Target: bacterial ribonuclease P protein component

Target sequence: MKFSESLKKNKDFQIVYRTGNSLANRSLVMYKKENGLGKNRLGISVSKKVGNSVVRHHLTRLVRESYRLQEEHFKCGYDIVIVVRVSAKEITYADMESALIHLGKLHDIYNIS

Starting minibinder sequence: MTIEELLELMKEYAKTQSDSLGEWIEDNFLNDIEVVGKDNSSLEQILAKFLQDVRIFKEEQNQ

Folding the sequences together gives this model.
Amino acid sequence: MKFSESLKKNKDFQIVYRTGNSLANRSLVMYKKENGLGKNRLGISVSKKVGNSVVRHHLTRLVRESYRLQEEHFKCGYDIVIVVRVSAKEITYADMESALIHLGKLHDIYNIS
Amino acid sequence: MTIEELLELMKEYAKTQSDSLGEWIEDNFLNDIEVVGKDNSSLEQILAKFLQDVRIFKEEQNQ
Repeated sequence: MKFSESLKKNKDFQIVYRTGNSLANRSLVMYKKENGLGKNRLGISVSKKVGNSVVRHHLTRLVRESYRLQEEHFKCGYDIVIVVRVSAKEITYADMESALIHLGKLHDIYNIS
Repeated sequence: MTIEELLELMKEYAKTQSDSLGEWIEDNFLNDIEVVGKDNSSLEQILAKFLQDVRIFKEEQNQ
């Protein structure tokens, strides 16, 4: 990621879950919380119910890559946690990108232009 | 009412509405809550998330 950090600590995920705003679509849940850092931090969670470790690693890479390519369009200053839903087990790259953009727009943190 | 009691009521409600909504709630909504952890959501947040998920399900069925 060019302008964003990874959210890595379990404590930071818990804070975002407890105090952030969440919206969902068929494929993803997106949590958003203002962080006051002037940059974004991206956390990714994939349920064990979605698949084995190979499947979960693949989905994590799809989310990270899709976000990286859209990173310039996201408003800065947010902790963003993406939960990949069971319905997204076989999601394509194109559909992952669309799902991220859709939630970014719903959260009003995605710049269209 | 506890979060556990609310989640059981939501599961029962979904089953009375339709088998497909019941499966949707079980496979997606309840799993999402398990991933995040029950202790990381208030009763109000869980209810709001549930209502959103029912709307998602119904909108996708009507396309």

All structures were computed models of the binder with its target, and the binding outcomes drawn from them were predictions, not measurements.

## Mutant 1

I56->H + E60->H reduced predicted binding relative to the starting design, the initial incumbent. In binder helix 3, I56 had packed against target A24 and N25, and E60 had formed a salt bridge with target R26. The histidines only grazed these residues. Poorer packing, the lost charge pair or both may have been responsible.

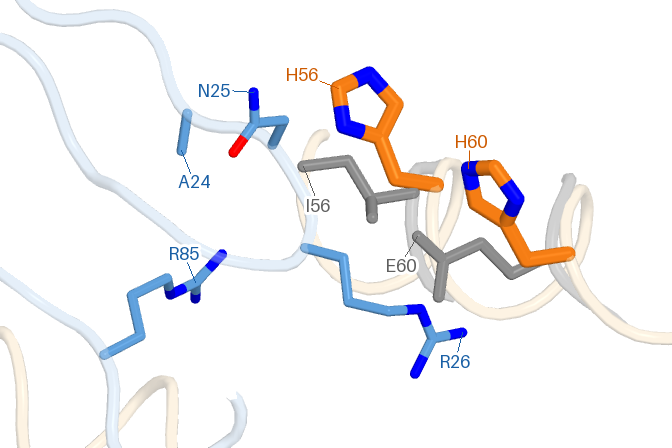
I56->H + E60->H near target A24, N25 and R26, with old side chains in gray, new ones in orange and target residues in blue. These views use one predicted model apiece and draw its polar contacts as dashes; the discussion ignores those that don't recur across predictions.

## Mutant 2

With N31->Q + Q52->I, predicted binding fell sharply. Binder N31, in helix 2, had hydrogen-bonded to target S47 and lain against target K49 and V86, while binder Q52, in helix 3, had hydrogen-bonded to the backbone of target A24. The mutant could not be placed reliably. Glutamine holds its amide farther out and isoleucine has none, so either could have disrupted a polar contact.

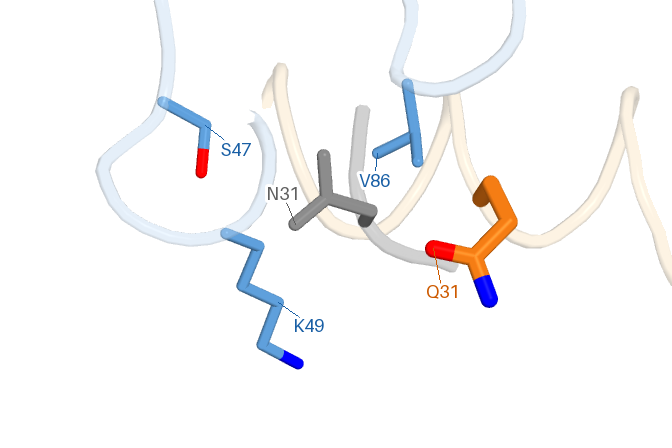
N31->Q near target S47, K49 and V86.

## Mutant 3

N40->F reduced predicted binding. From a binder loop, N40 had hydrogen-bonded to target Q14 and packed against target Y17 and R18. Phenylalanine retained only packing on Q14, suggesting that a small polar side chain suited this helical patch better than an aromatic ring.

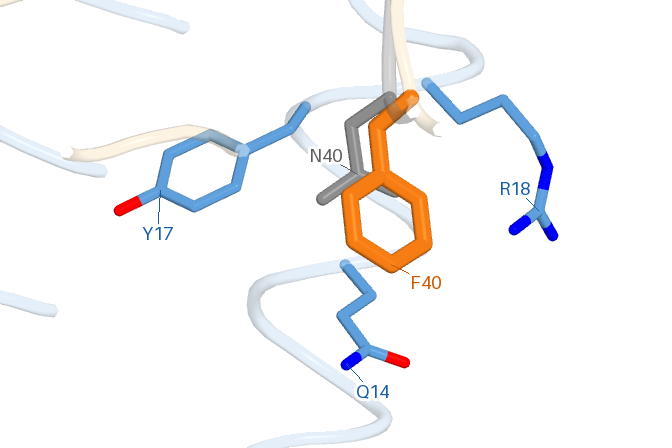
N40->F near target Q14, Y17 and R18.

## Mutant 4

Predicted binding was essentially unchanged by D27->E, and the incumbent was retained. Both acids only brushed target V86 from binder helix 2, so the extra methylene probably mattered little. Elsewhere, binder N40 exchanged its hydrogen bond to target Q14 for packing.

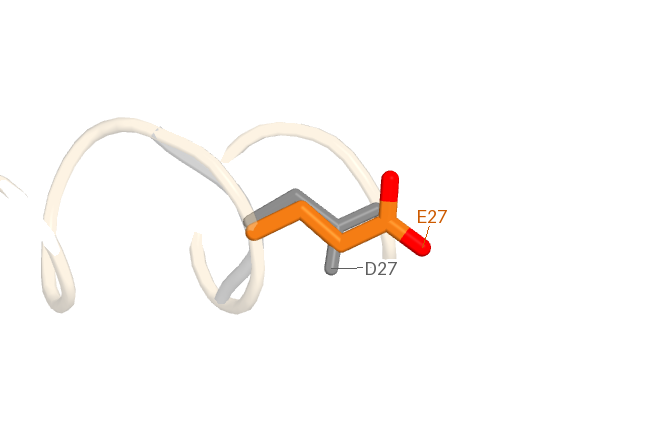
D27->E, with no target residue near enough to be drawn.

## Mutant 5

D32->N + D53->G greatly reduced predicted binding. These aspartates, in binder helices 2 and 3, had each formed a salt bridge with target R85, and without them no dependable binding mode emerged. Loss of the negative charge around R85 was a likely cause, although glycine could also have destabilized helix 3.

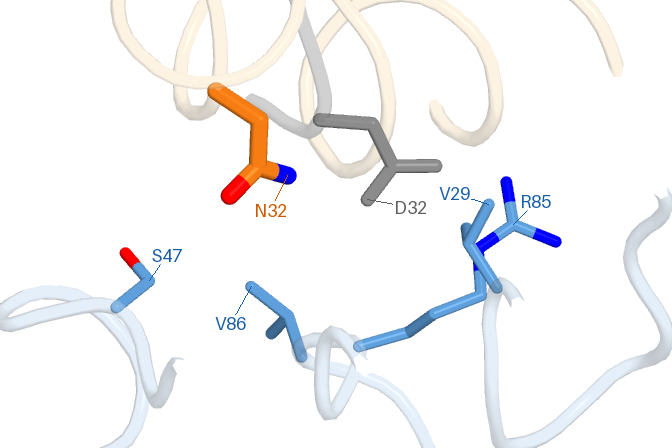
D32->N near target V29, S47, R85 and V86, with the mutant superposed on the incumbent's pose.

## Mutant 6

I56->A caused a large reduction in predicted binding. The isoleucine in binder helix 3 had covered target A24 and N25, and the alanine mutant had no well-defined position on the target. Together with the weak contact made by histidine in mutant 1, this suggested a need for a sizeable aliphatic side chain.

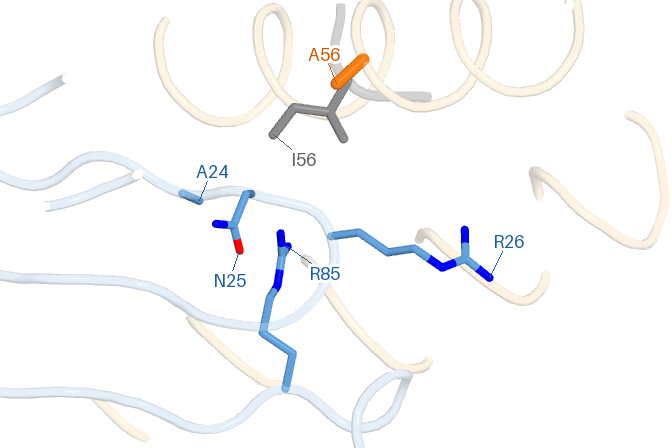
I56->A near target A24, N25 and R26.

## Mutant 7

Predicted binding was strongly reduced by N28->Q. From binder helix 2, N28 had hydrogen-bonded to both the backbone and side chain of target loop residue S87. Glutamine offers the same amide, yet the modelled complex became uncertain, implying that side-chain length mattered here.

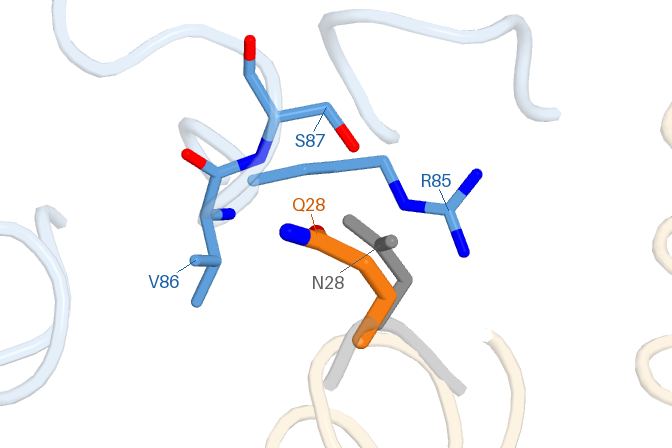
N28->Q near target R85, V86 and S87, overlaid on the incumbent's pose.

## Mutant 8

Q45->P sharply reduced predicted binding. Binder Q45 had made only glancing contact with target R18 and G20, too little to explain why the mutant could not be docked with confidence. Proline lacks a backbone amide hydrogen and may have distorted helix 3, which carried several interface residues.

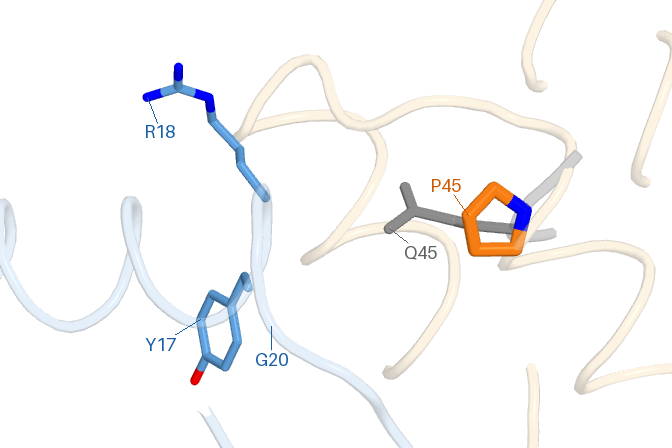
Q45->P near target Y17, R18 and G20, superposed on the incumbent's pose.

## Mutant 9

For W24->Q, predicted binding was much reduced. The tryptophan in binder helix 2 had rested against target R26, and no reliable arrangement was found with glutamine. The broad indole ring probably supplied a packing surface that a smaller, flexible amide could not replace.

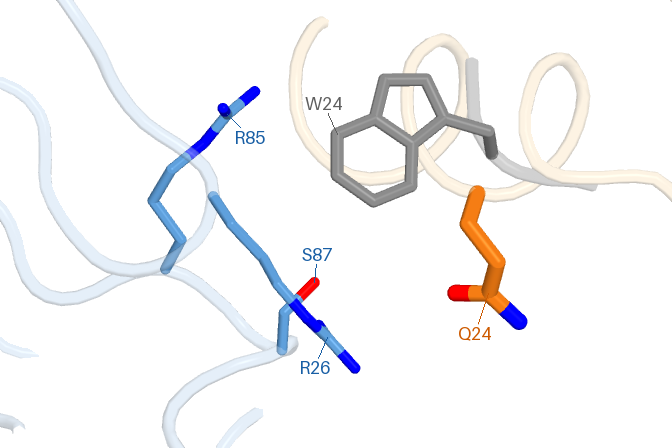
W24->Q near target R26, R85 and S87, placed in the incumbent's pose.

## Mutant 10

K49->E markedly reduced predicted binding. Binder K49, in helix 3, had hydrogen-bonded to target Y31, and the charge reversal left the binder's placement uncertain. The cause could have been the arrival of a carboxylate, rather than the loss of that bond: glutamate is shorter, has less hydrocarbon surface and is costly to shield from water.

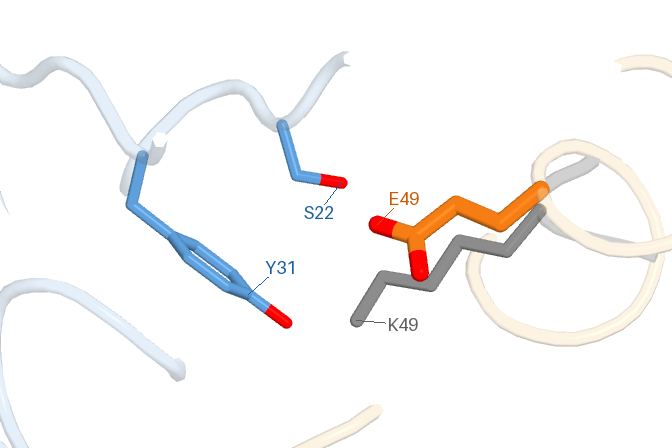
Binder K49->E near target S22 and Y31, overlaid on the incumbent's pose.

## Mutant 11

A large reduction in predicted binding followed N28->W. The substitution removed the binder amide that had engaged target S87, and no convincing complex was obtained. Tryptophan was probably too bulky to sit so close to the target loop's backbone.

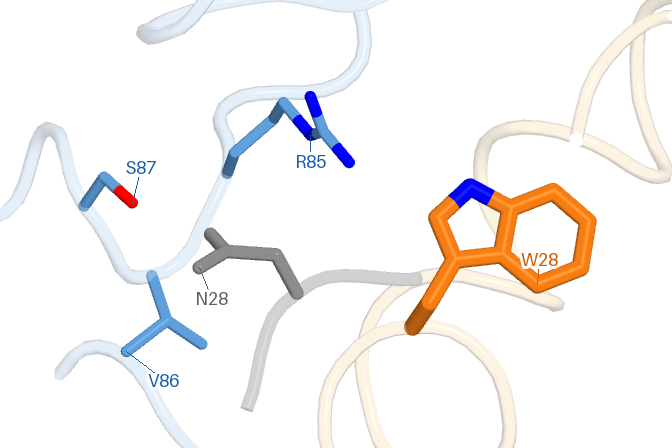
N28->W near target R85, V86 and S87, superposed on the incumbent's pose.

## Mutant 12

L9->K greatly improved predicted binding, and this mutant became the incumbent. Neither leucine nor lysine at this site in binder helix 1 made sustained contact with the target, although binder W24 gained packing against target S87. The contacts did not account for so large an effect, which may have arisen indirectly through the arrangement of the binder's helices.

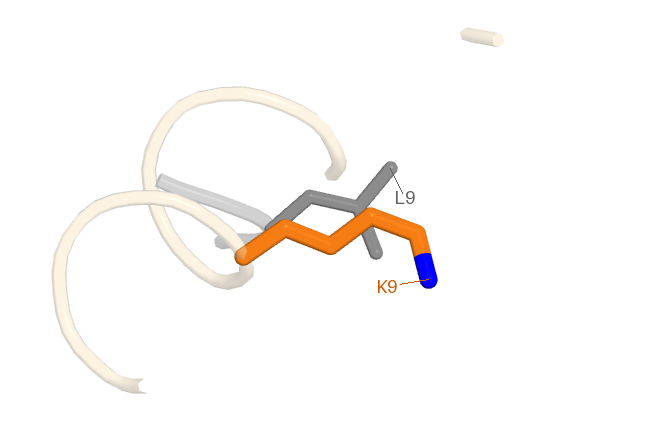
L9->K, with no target residue close enough to be shown.

## Mutant 13

Against the new incumbent, D32->Y strongly reduced predicted binding. It replaced the helix 2 aspartate paired with target R85 by a large neutral ring, and the mutant could not be positioned reliably. Binder D53 was still present but evidently did not compensate. Lost charge was consistent with mutant 5, though crowding may have contributed.

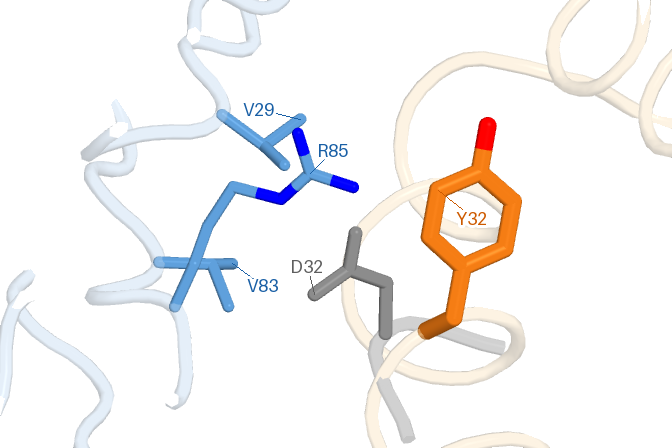
D32->Y near target V29, V83 and R85, placed in the incumbent's pose.

## Mutant 14

Predicted binding dropped steeply with N28->F. In this incumbent, binder N28 had hydrogen-bonded to the backbone of target V86 and S87 and to the S87 side chain. A phenyl ring could make none of these bonds and added bulk, which plausibly explained the absence of a well-defined complex.

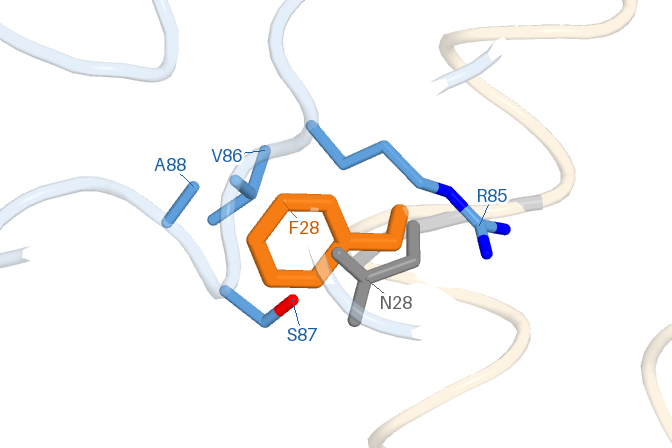
N28->F near target R85, V86, S87 and A88, overlaid on the incumbent's pose.

## Mutant 15

E60->L improved predicted binding and was carried forward alongside L9->K. In the incumbent, binder E60 had packed against target R26 without the salt bridge seen at the start. Leucine kept that packing, and binder Q52 regained its packing and backbone hydrogen bond with target A24. Leucine may have suited the aliphatic portion of the arginine and, as a good helix former, steadied this end of helix 3.

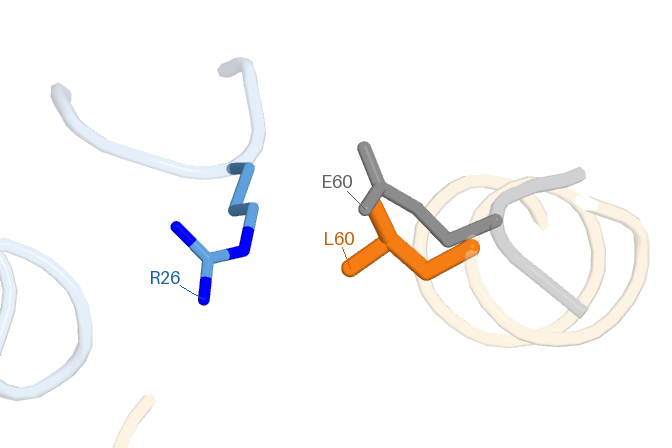
E60->L beside target R26.

## Mutant 16

N28->Y + V36->L greatly reduced predicted binding. In binder helix 2, N28 had bonded to target V86 and S87, and V36 had packed against target Y17 and Y31. The mutant yielded no trustworthy binding mode. Given the earlier substitutions at position 28, tyrosine could have sufficed to cause this, so the effect of leucine remained unknown.

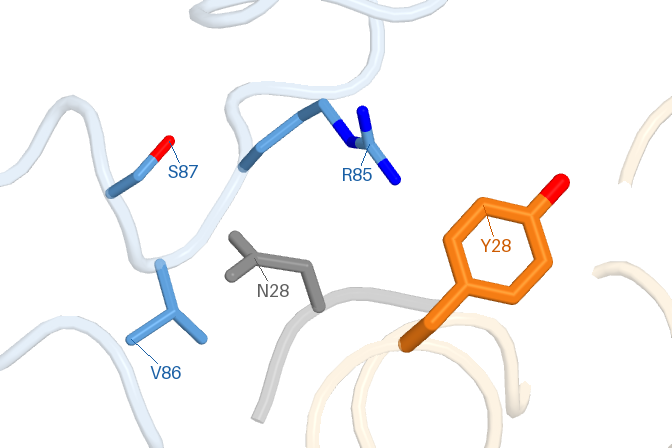
N28->Y near target R85, V86 and S87, superposed on the incumbent's pose.

## Mutant 17

Predicted binding was improved by V36->I + K49->M, and both substitutions entered the incumbent. Binder I36 packed against target Y17 and Y31 as valine had, perhaps more fully owing to its extra carbon. Binder M49 gave up the lysine's hydrogen bond to Y31 and only skimmed target S22 and Y31. Binder N28 also lost its bond to the target S87 side chain. Neither bond was therefore indispensable in this background, but the gain could not be assigned to either substitution alone.

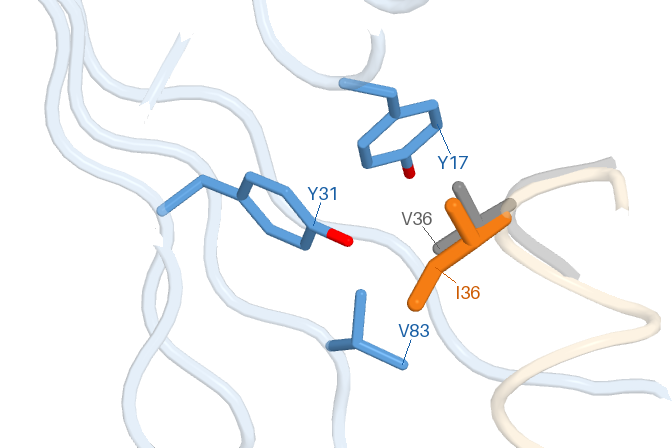
V36->I near target Y17, Y31 and V83.

## Mutant 18

S20->E left predicted binding about the same and was not adopted. Neither serine nor glutamate at this position in binder helix 2 had a lasting contact with the target, so the added charge apparently found no partner there.

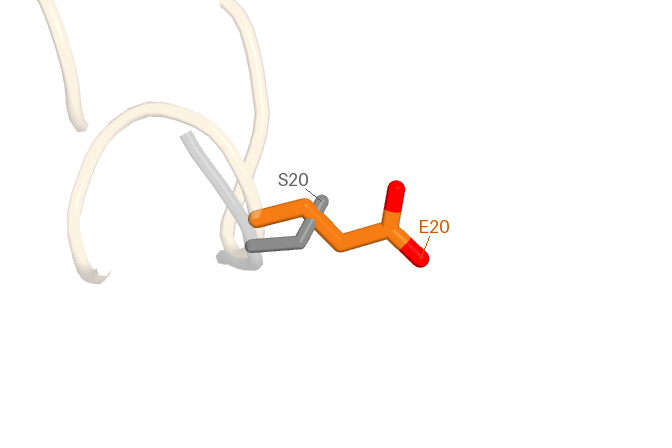
S20->E, with no target residue within drawing range.

## Final design and target preferences

The best design was mutant 17, which carried L9->K + V36->I + K49->M + E60->L. Its predicted binding was greatly improved over the start, and its interface was modelled with confidence.

Final sequence: MTIEELLEKMKEYAKTQSDSLGEWIEDNFLNDIEVIGKDNSSLEQILAMFLQDVRIFKELQNQ

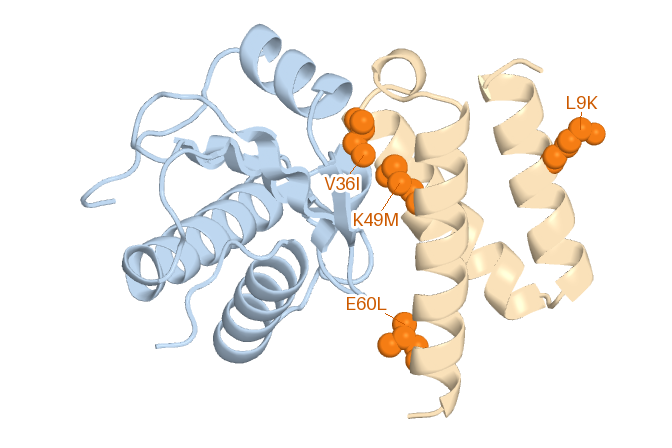
The whole final complex, with the target in pale blue, the binder in pale orange and side chains that differ from the start as orange spheres.

The predictions favored acidic and short polar side chains facing the target's R85–S87 loop. Binder D32 and D53 formed salt bridges with target R85, although D53 was never varied alone. Binder N28 bonded to the backbone of target S87, and every longer or aromatic replacement was disfavored. Amides also served at binder N31, bonded to target S47, and binder Q52, bonded to the backbone of target A24, though these were tested only together. A small polar residue was preferred at binder position 40, where asparagine finally bonded to target R18 and packed against target Q14 and Y17.

Around these polar contacts, the models favored hydrophobic packing: binder W24 on target S87, binder I36 on target Y17 and Y31, binder I56 on target A24, N25 and R26, and binder L60 on target R26. Binder V35, never varied, packed against target S47 and V83. Methionine was accommodated at binder position 49 in combination with I36. Away from the interface, lysine was strongly preferred to leucine at binder position 9 for reasons that remained unclear, while glutamate at 20 or 27 made little difference.

The predictions argued against removing the binder's charge at 32, enlarging N28, shrinking W24 or I56, placing histidines at both 56 and 60, or introducing phenylalanine at 40, proline at 45 or glutamate at 49.